The target is a SUKH-3 domain containing protein from Streptomyces.

Target sequence, possibly a single domain of the protein: MTPEEVAAAATAAGWHPGRDIGDQVAALTRVVTEKYEEEGFPLEPLPTAVDFLREYGQLRLDKPGDPPDAAVFVPHWIYEESGEDVAELAANLATRVFPVGYDTFDRSMILIDETGRFFLLHHTGPYFVGSNTYEAISCLLRGPLEEAGNYFV

Starting minibinder sequence: LSLSELEEGGEGEFNAEEQRVIRLFRRFRRETGSTDPEAFLAANPEIDDPELQRFVRRMATPR

In silico complex, binder last:
């Protein structure tokens, strides 16, 4: 997608330049941090995750087509014991990661790392979706996916 | 989309049955190395609801 197409998709979902949901980010991240504390895989919000969620948090970006799909930028643990799978991804990448959303088609988890790279933790394995927000939205809405193993250390 | 809408099952994505199926599928992958939905369903015959079986086939194909 072009930068203009990505901006149009985000705008259709309620994004605007300078968008900042402020203190609502803490409530969004708490869903995951409380769950993973309980699971024994404690996870702290990253500055990159907080910055992303201030601008894009709570948005639903619809993917045109059939069947319907969307990227939802609300952090969620998705399924019981997912904290171990997130920890494994972080270990393989040799970086910290934090959940920032999910897709609606199959409930795959969207994560950001310490440097602003985005990953999709799909049920068939982890995928890389972009080095920044623009690339990640372009990939989430239009594909194709790249295996995250190409980025393992 | 607010946390309230998510908790109220906005798109139905967080249905307890689907969450259980996701966990079982990921365990199947870890234990067998396979992501074949038909092999998973054969190993889990109690998953006999056609809607859950469609969900399994959906989540076995990355988009």
């Amino acid at each position: 997608m072009t930068p203009e197409e990505v901006a149009a998709a985000a705008t259709a979902a309620g994004w605007h330049p300078g968008r900042d949901i402020g203190d609502q980010v803490a409530a969004l991240t708490r869903v995951v941090t409380e769950k993973y504390e309980e699971e024994g895989f404690p996870l702290e919000p990253l500055p990159t995750a907080v910055d992303f969620l201030r601008e894009y948090g709570q948005l639903r970006l619809d993917k045109p087509g059939d069947p319907p799909d969307a990227a939802v930028f609300v952090p969620h643990w998705i399924y019981e014991e997912s904290g171990e799978d997130v920890a494994e991804l972080a270990a393989n990448l040799a970086t910290r990661v934090f959940p920032v959303g999910y897709d609606t088609f199959d409930r795959s988890m969207i994560l950001i790392d310490e440097t602003g790279r985005f990953f999709l933790l799909h049920h068939t394995g982890p995928y890389f979706v972009g080095s920044n927000t623009y690339e990640a939205i372009s990939c989430l809405l239009r594909g194709p996916l790249e295996e995250a193993g190409n980025y393992f250390v | 989309l607010s946390l309230s809408e998510l908790e109220e099952g906005g798109e139905g994505e967080f249905n307890a049955e689907e969450q259980r199926v996701i966990r079982l599928f990921r365990r199947f992958r870890r234990e067998t190395g396979s992501t074949d939905p038909e092999a998973f369903l054969a190993a889990n015959p109690e998953i006999d609801d056609p809607e859950l079986q469609r969900f399994v086939r959906r989540m076995a194909t990355p988009r």

Every structure and outcome here is a computed prediction, and none comes from a binding measurement.

## Round 1: I22L

Problem: Is the interaction with the target likely to be reinforced by I22L in the binder's second helix?

Solution: Yes, likely reinforced, and greatly. I22 lies against target Y79 and H123, whereas L22 keeps only H123. The binder repositions, gaining backbone hydrogen bonds to target R107 and I78 through E8 and E11, and losing one to R107 through E13. Leucine branches farther from the backbone than isoleucine, which may allow a better fit. The I22L variant becomes the parent sequence, the best design so far, on which further edits are made.

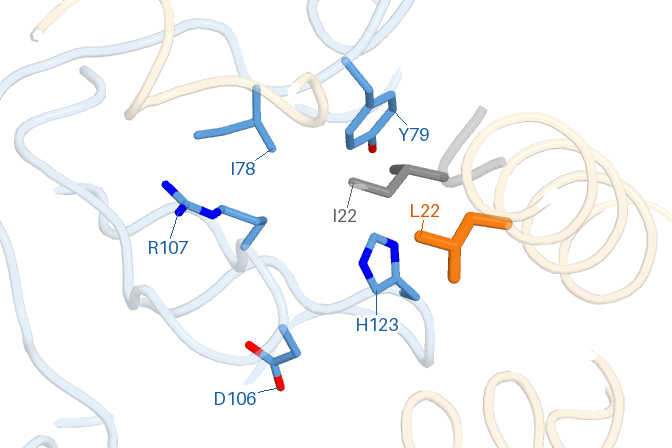
I22L with target Y79, H123 and nearby residues, showing the old side chain in gray, the new one in orange and the target's residues in blue. Each close-up shows one of several predicted models, with close polar atoms joined by dashes; a bond that most other predictions lack is treated as absent in the text.

## Round 2: G9A

Problem: Does G9A, in the binder's first helix, leave predicted binding unchanged?

Solution: Yes, essentially unchanged. G9 only grazes the target, while the backbone of A9 hydrogen-bonds to target Y102. The first helix gains contacts with target A27 and V31, but the backbone bonds of binder E8 and E11 disappear. Gains and losses may cancel, and G9 stays.

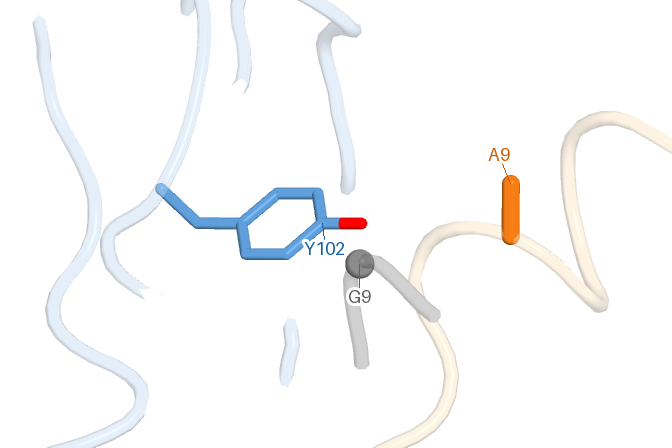
G9A with target Y102, the old binder overlaid on the new pose.

## Round 3: L22N

Problem: Is the L22N variant predicted to be worse at binding the target than the parent sequence?

Solution: Yes, it is worse. L22 rests against target H123, but N22 only brushes H123 and Y79. The binder moves, and its E11 loses contact with target I78 and Y79. A small polar amide probably covers the histidine ring less well than leucine, so L22 is kept.

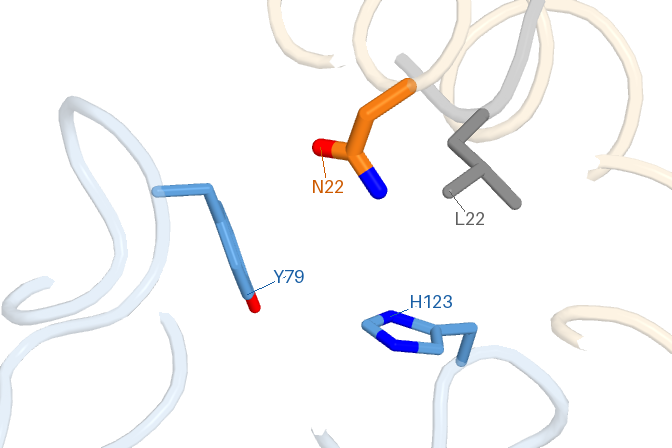
L22N with target Y79 and H123.

## Round 4: F25W

Problem: How is predicted binding affected by F25W in the binder's second helix?

Solution: It isn't, really. F25 lies against target H123 and T124. W25 instead hydrogen-bonds to the H123 backbone, using a donor that phenylalanine lacks, and the binder resettles. The larger ring seems to be accommodated without net benefit, and F25 remains.

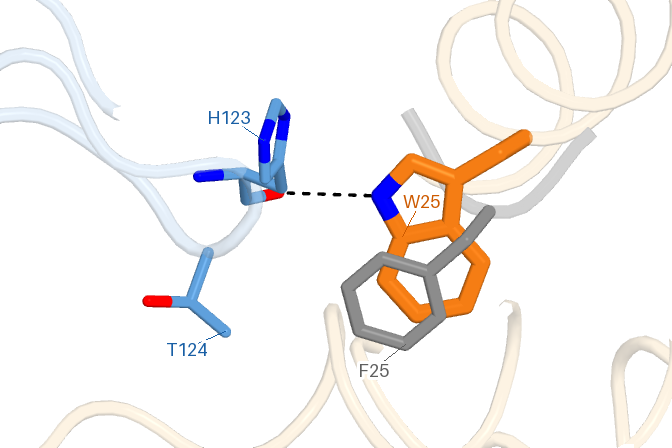
F25W with target H123 and T124.

## Round 5: R63K

Problem: Would the R63K variant be preferred over the parent sequence for engaging the target?

Solution: No; neither is predicted to bind better. The binder's last residue, R63, forms a salt bridge with target D69 while sitting near the like charge of target K63. Lysine keeps that unfavorable neighbor and loses the bridge, which suggests the bridge contributes little. R63 stays.

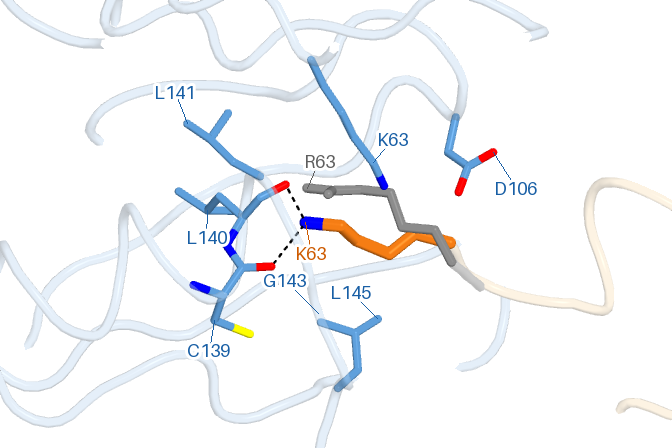
R63K with target K63, D106, L145 and nearby residues.

## Round 6: L6E

Problem: Rate the predicted effect of L6E in the binder's first helix: helps, hurts, or neutral?

Solution: Helps. L6 only skims target V31 and H76, and E6 skims H76 alone. Far along the binder, P62 gains a contact with target L145. The local contacts do not explain the improvement, though a largely exposed position may suit a charged side chain better than a greasy one. The parent sequence now carries I22L+L6E.

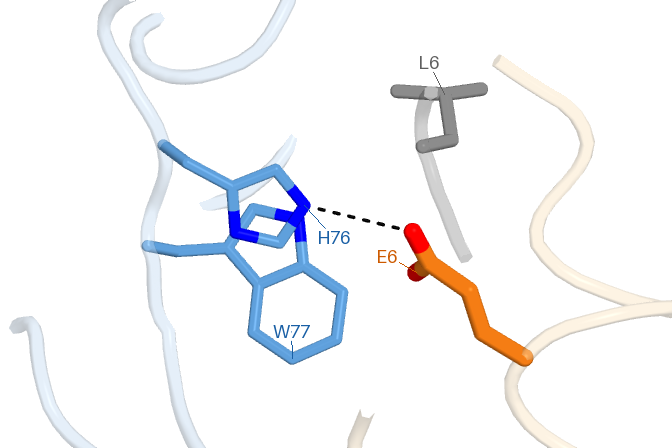
L6E with target H76 and W77, the old binder overlaid on the new pose.

## Round 7: R26E

Problem: Is the interaction with the target likely to be reinforced by R26E in the binder's second helix?

Solution: No, likely undermined, and severely. Both side chains lie against target Y79 and H123 and hydrogen-bond to H123, but E26 brings a negative charge close to target D85. The binder shifts, and its F25, R29 and M59 lose their contacts with target T124, G125 and D106, respectively. Charge repulsion is the probable cause, and R26 is retained.

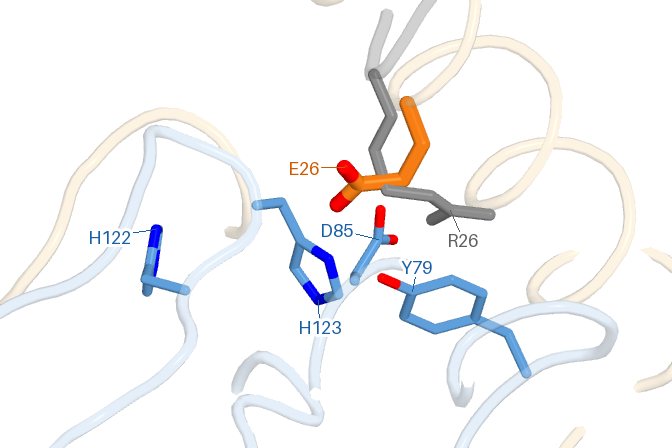
R26E with target Y79, D85, H122 and H123.

## Round 8: L3F

Problem: Does L3F, in the binder's first helix, leave predicted binding unchanged?

Solution: Yes, unchanged. Although L3 touches the target in the starting design, it has no lasting contact in the parent sequence, and F3 finds none. The ring apparently has no surface to cover, so L3 stays.

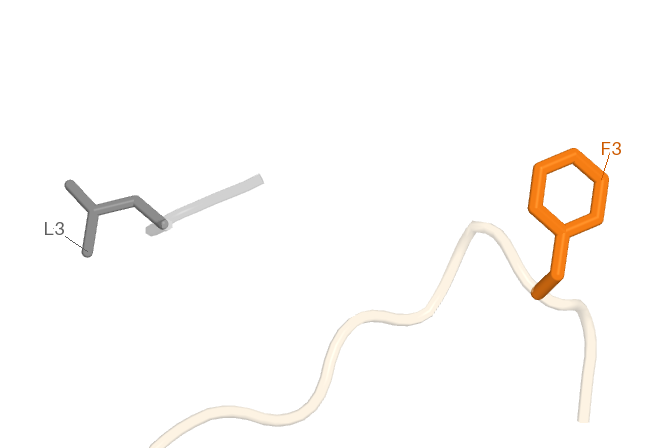
L3F, the old binder overlaid on the new pose, with no target residue near enough to draw.

## Round 9: L1Q

Problem: Is the L1Q variant predicted to be worse at binding the target than the parent sequence?

Solution: No, it is equivalent. Neither leucine nor glutamine at the binder's N-terminus holds on to the target. Binder E11 gains a salt bridge with target R60, without evident benefit. The edit is not adopted.

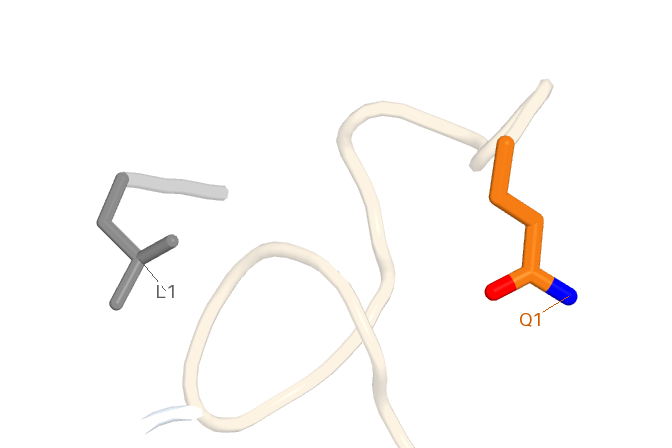
L1Q, the old binder overlaid on the new pose, with no target residue in range.

## Round 10: E6H

Problem: How is predicted binding affected by E6H in the binder's first helix?

Solution: Hardly at all. E6 just reaches target H76, and histidine makes no persistent contact. The gain from L6E therefore seems not to require a negative charge, and may come from removing leucine. E6 is kept.

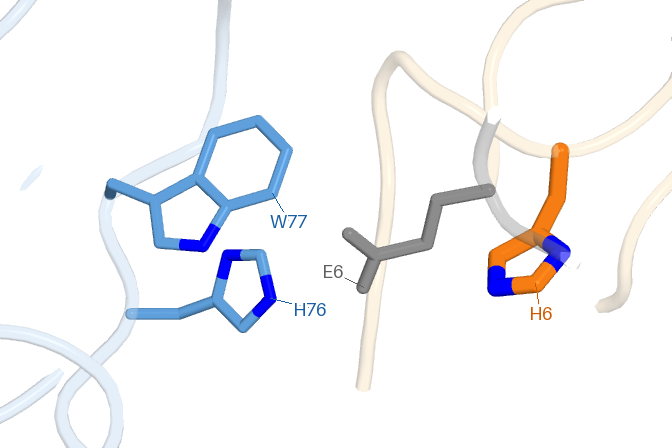
E6H with target H76 and W77.

## Round 11: L1T

Problem: Would the L1T variant be preferred over the parent sequence for engaging the target?

Solution: No; the two are expected to bind about equally. Like leucine, the smaller, polar threonine forms no stable contact with the target, so its hydroxyl seems to have nothing to offer here. L1 remains.

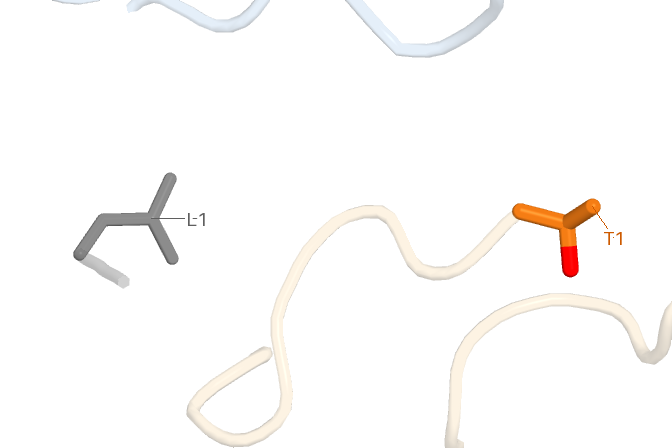
L1T, the old binder overlaid on the new pose, with no target residue close enough to show.

## Round 12: E11D

Problem: Rate the predicted effect of E11D, in the loop after the binder's first helix: helps, hurts, or neutral?

Solution: Neutral. E11 lies along target Y79 and hydrogen-bonds to the backbone of target E80. With the binder repositioned, the shorter D11 forms a salt bridge with target R60, touches T104 and bonds through its backbone to R107. The loop appears to have alternative arrangements of similar value. E11 stays.

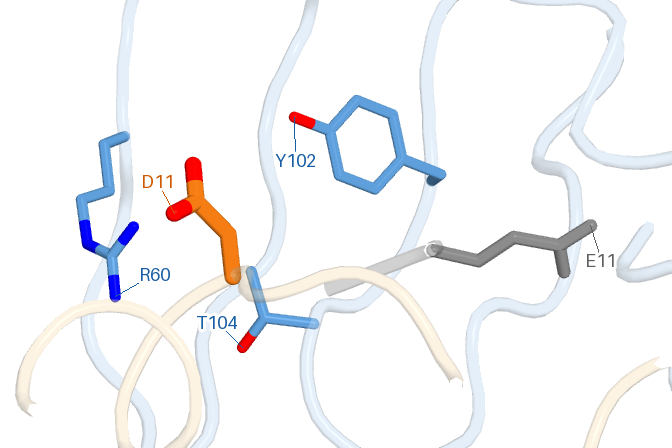
E11D with target R60, Y102 and T104, the old binder overlaid on the new pose.

## Round 13: R63M

Problem: Is the interaction with the target likely to be reinforced by R63M at the binder's C-terminus?

Solution: No, likely left as is. Methionine gives up the salt bridge with target D69 and removes the like charge beside target K63. It settles against target P67 and F105, with a backbone hydrogen bond to D106. Nonpolar contact seems to serve about as well as charge, and R63 is retained.

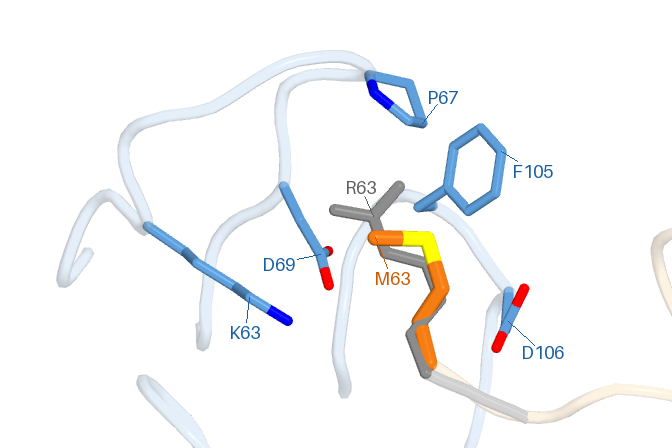
R63M with target K63, P67, D69, F105 and D106.

## Round 14: L22I

Problem: Does L22I, which restores the starting residue, leave predicted binding unchanged?

Solution: No, predicted binding goes down sharply. I22 touches target Y79 as well as H123, but the binder shifts. Its F25, R26 and R29 lose close contacts with target T124, H123 and G125, respectively, while binder F14 gains target H76, I78 and Y102. This mirrors round 1 and suggests that branching near the backbone disturbs how the second helix sits on the H123 loop. L22 stays.

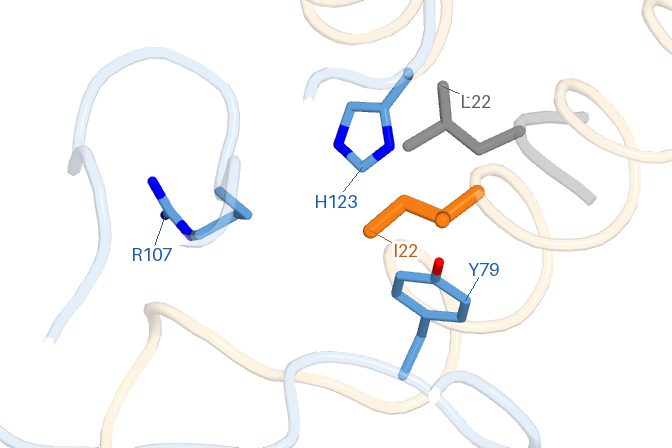
L22I with target Y79, R107 and H123.

## Round 15: L3N

Problem: Is the L3N variant predicted to be worse at binding the target than the parent sequence?

Solution: No, it is on a par. Neither residue engages the target consistently. Binder E11 picks up bonds to target R60 and R107, to no clear advantage. Position 3 tolerates both aromatic and polar replacements, and the edit is set aside.

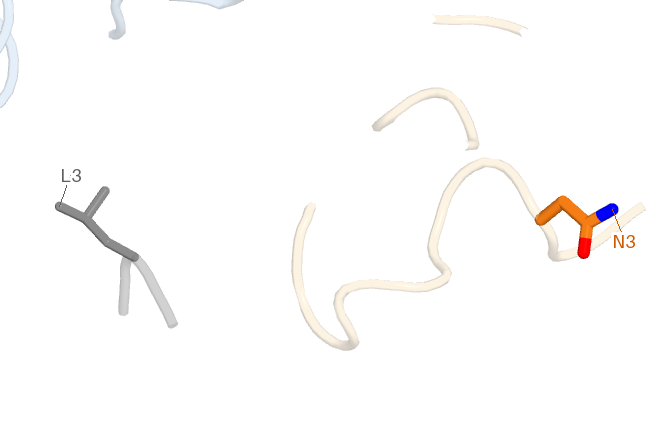
L3N, the old binder overlaid on the new pose, with no target residue nearby to draw.

## Round 16: L1E

Problem: How is predicted binding affected by L1E at the binder's N-terminus?

Solution: It isn't, to speak of. Glutamate finds no lasting partner on the target, just as leucine has none, although binder E11 gains a backbone hydrogen bond to target R107. Charge seems to matter as little here as size, and L1 is kept.

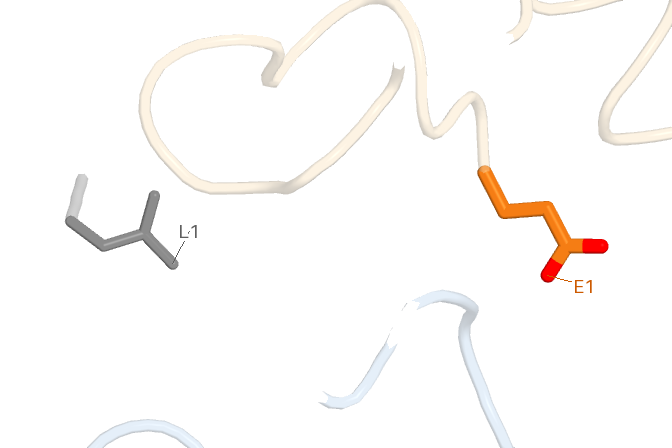
L1E, the old binder overlaid on the new pose, with no target residue within drawing range.

## Round 17: L22M

Problem: Would the L22M variant be preferred over the parent sequence for engaging the target?

Solution: No, the parent sequence is predicted to bind better. M22 touches target H123 as leucine does. Binder E11 and F14 gain contacts, but binder P62 loses target L145 and R63 loses its bridge to target D69. The flexible, unbranched methionine may seat the helix less precisely, so hydrophobicity alone seems insufficient. L22 remains.

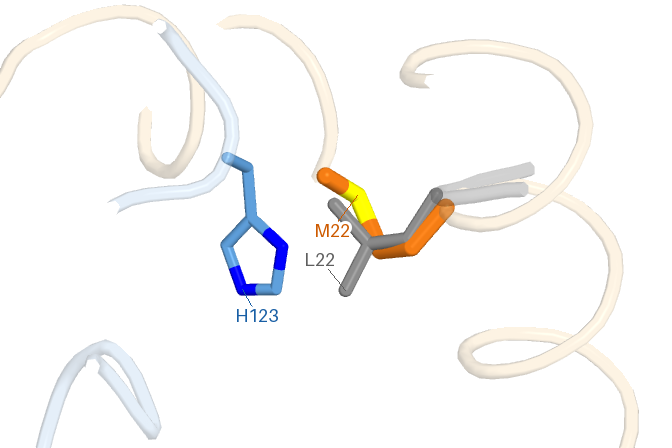
L22M with target H123.

## Round 18: F25Q

Problem: Rate the predicted effect of F25Q in the binder's second helix: helps, hurts, or neutral?

Solution: Hurts. F25 covers target H123 and T124, whereas Q25 keeps no dependable contact. Since tryptophan is tolerated, a bulky aromatic ring is probably what keeps this position engaged with the target loop. F25 is retained.

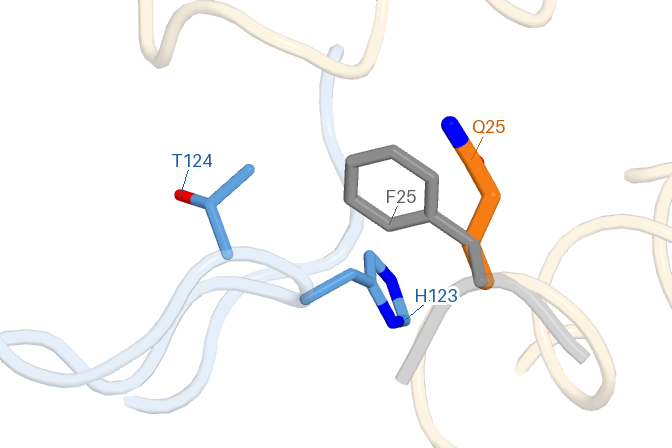
F25Q with target H123 and T124.

## Round 19: E13P

Problem: Is the interaction with the target likely to be reinforced by E13P, in the loop before the binder's second helix?

Solution: No, likely undermined. Both residues lie against target R107, so the contacts do not account for the loss. Proline restricts the backbone and removes a negative charge near that arginine, and either could matter. E13 stays.

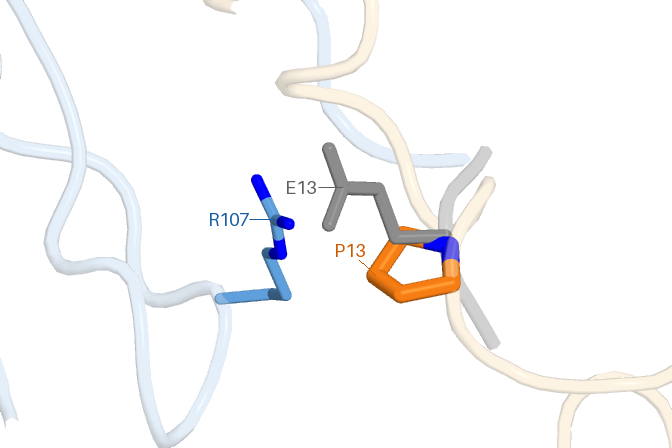
E13P with target R107.

## What this target wants

The best design overall carries I22L+L6E. It is predicted to bind far better than the starting design, with a confidently modelled interface.

Final sequence: LSLSEEEEGGEGEFNAEEQRVLRLFRRFRRETGSTDPEAFLAANPEIDDPELQRFVRRMATPR

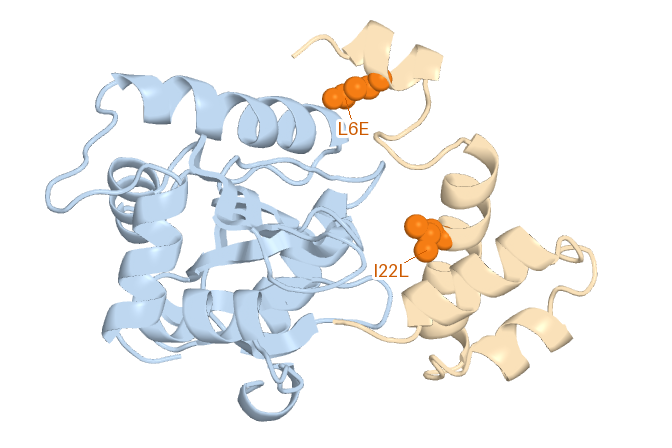
The final complex, with the target in pale blue, the binder in pale orange and the side chains changed from the start as orange spheres.

The predictions favor a second helix seated against the target loop of H123, T124 and G125. They favor leucine at binder position 22, an aromatic ring at 25, and arginine over glutamate at 26, near the acidic target D85. Binder R29 hydrogen-bonds to the target H123 backbone and R30 forms a salt bridge with target D85, though neither is tested by an edit.

On the flanks, binder E13 and F14 meet target R107, while binder R58, M59 and P62 lie against target F105, D106 and the patch of H122, Y127 and L145. Of these, only position 13 is tested, and glutamate is favored over proline. Position 6 does better with a polar residue than with leucine, and positions 1, 3, 9, 11 and 63 accept the replacements tried without a predicted gain.

The predictions argue against isoleucine, asparagine or methionine at 22, glutamine at 25 and proline at 13. The largest predicted penalties come from isoleucine at 22 and a negative charge at 26.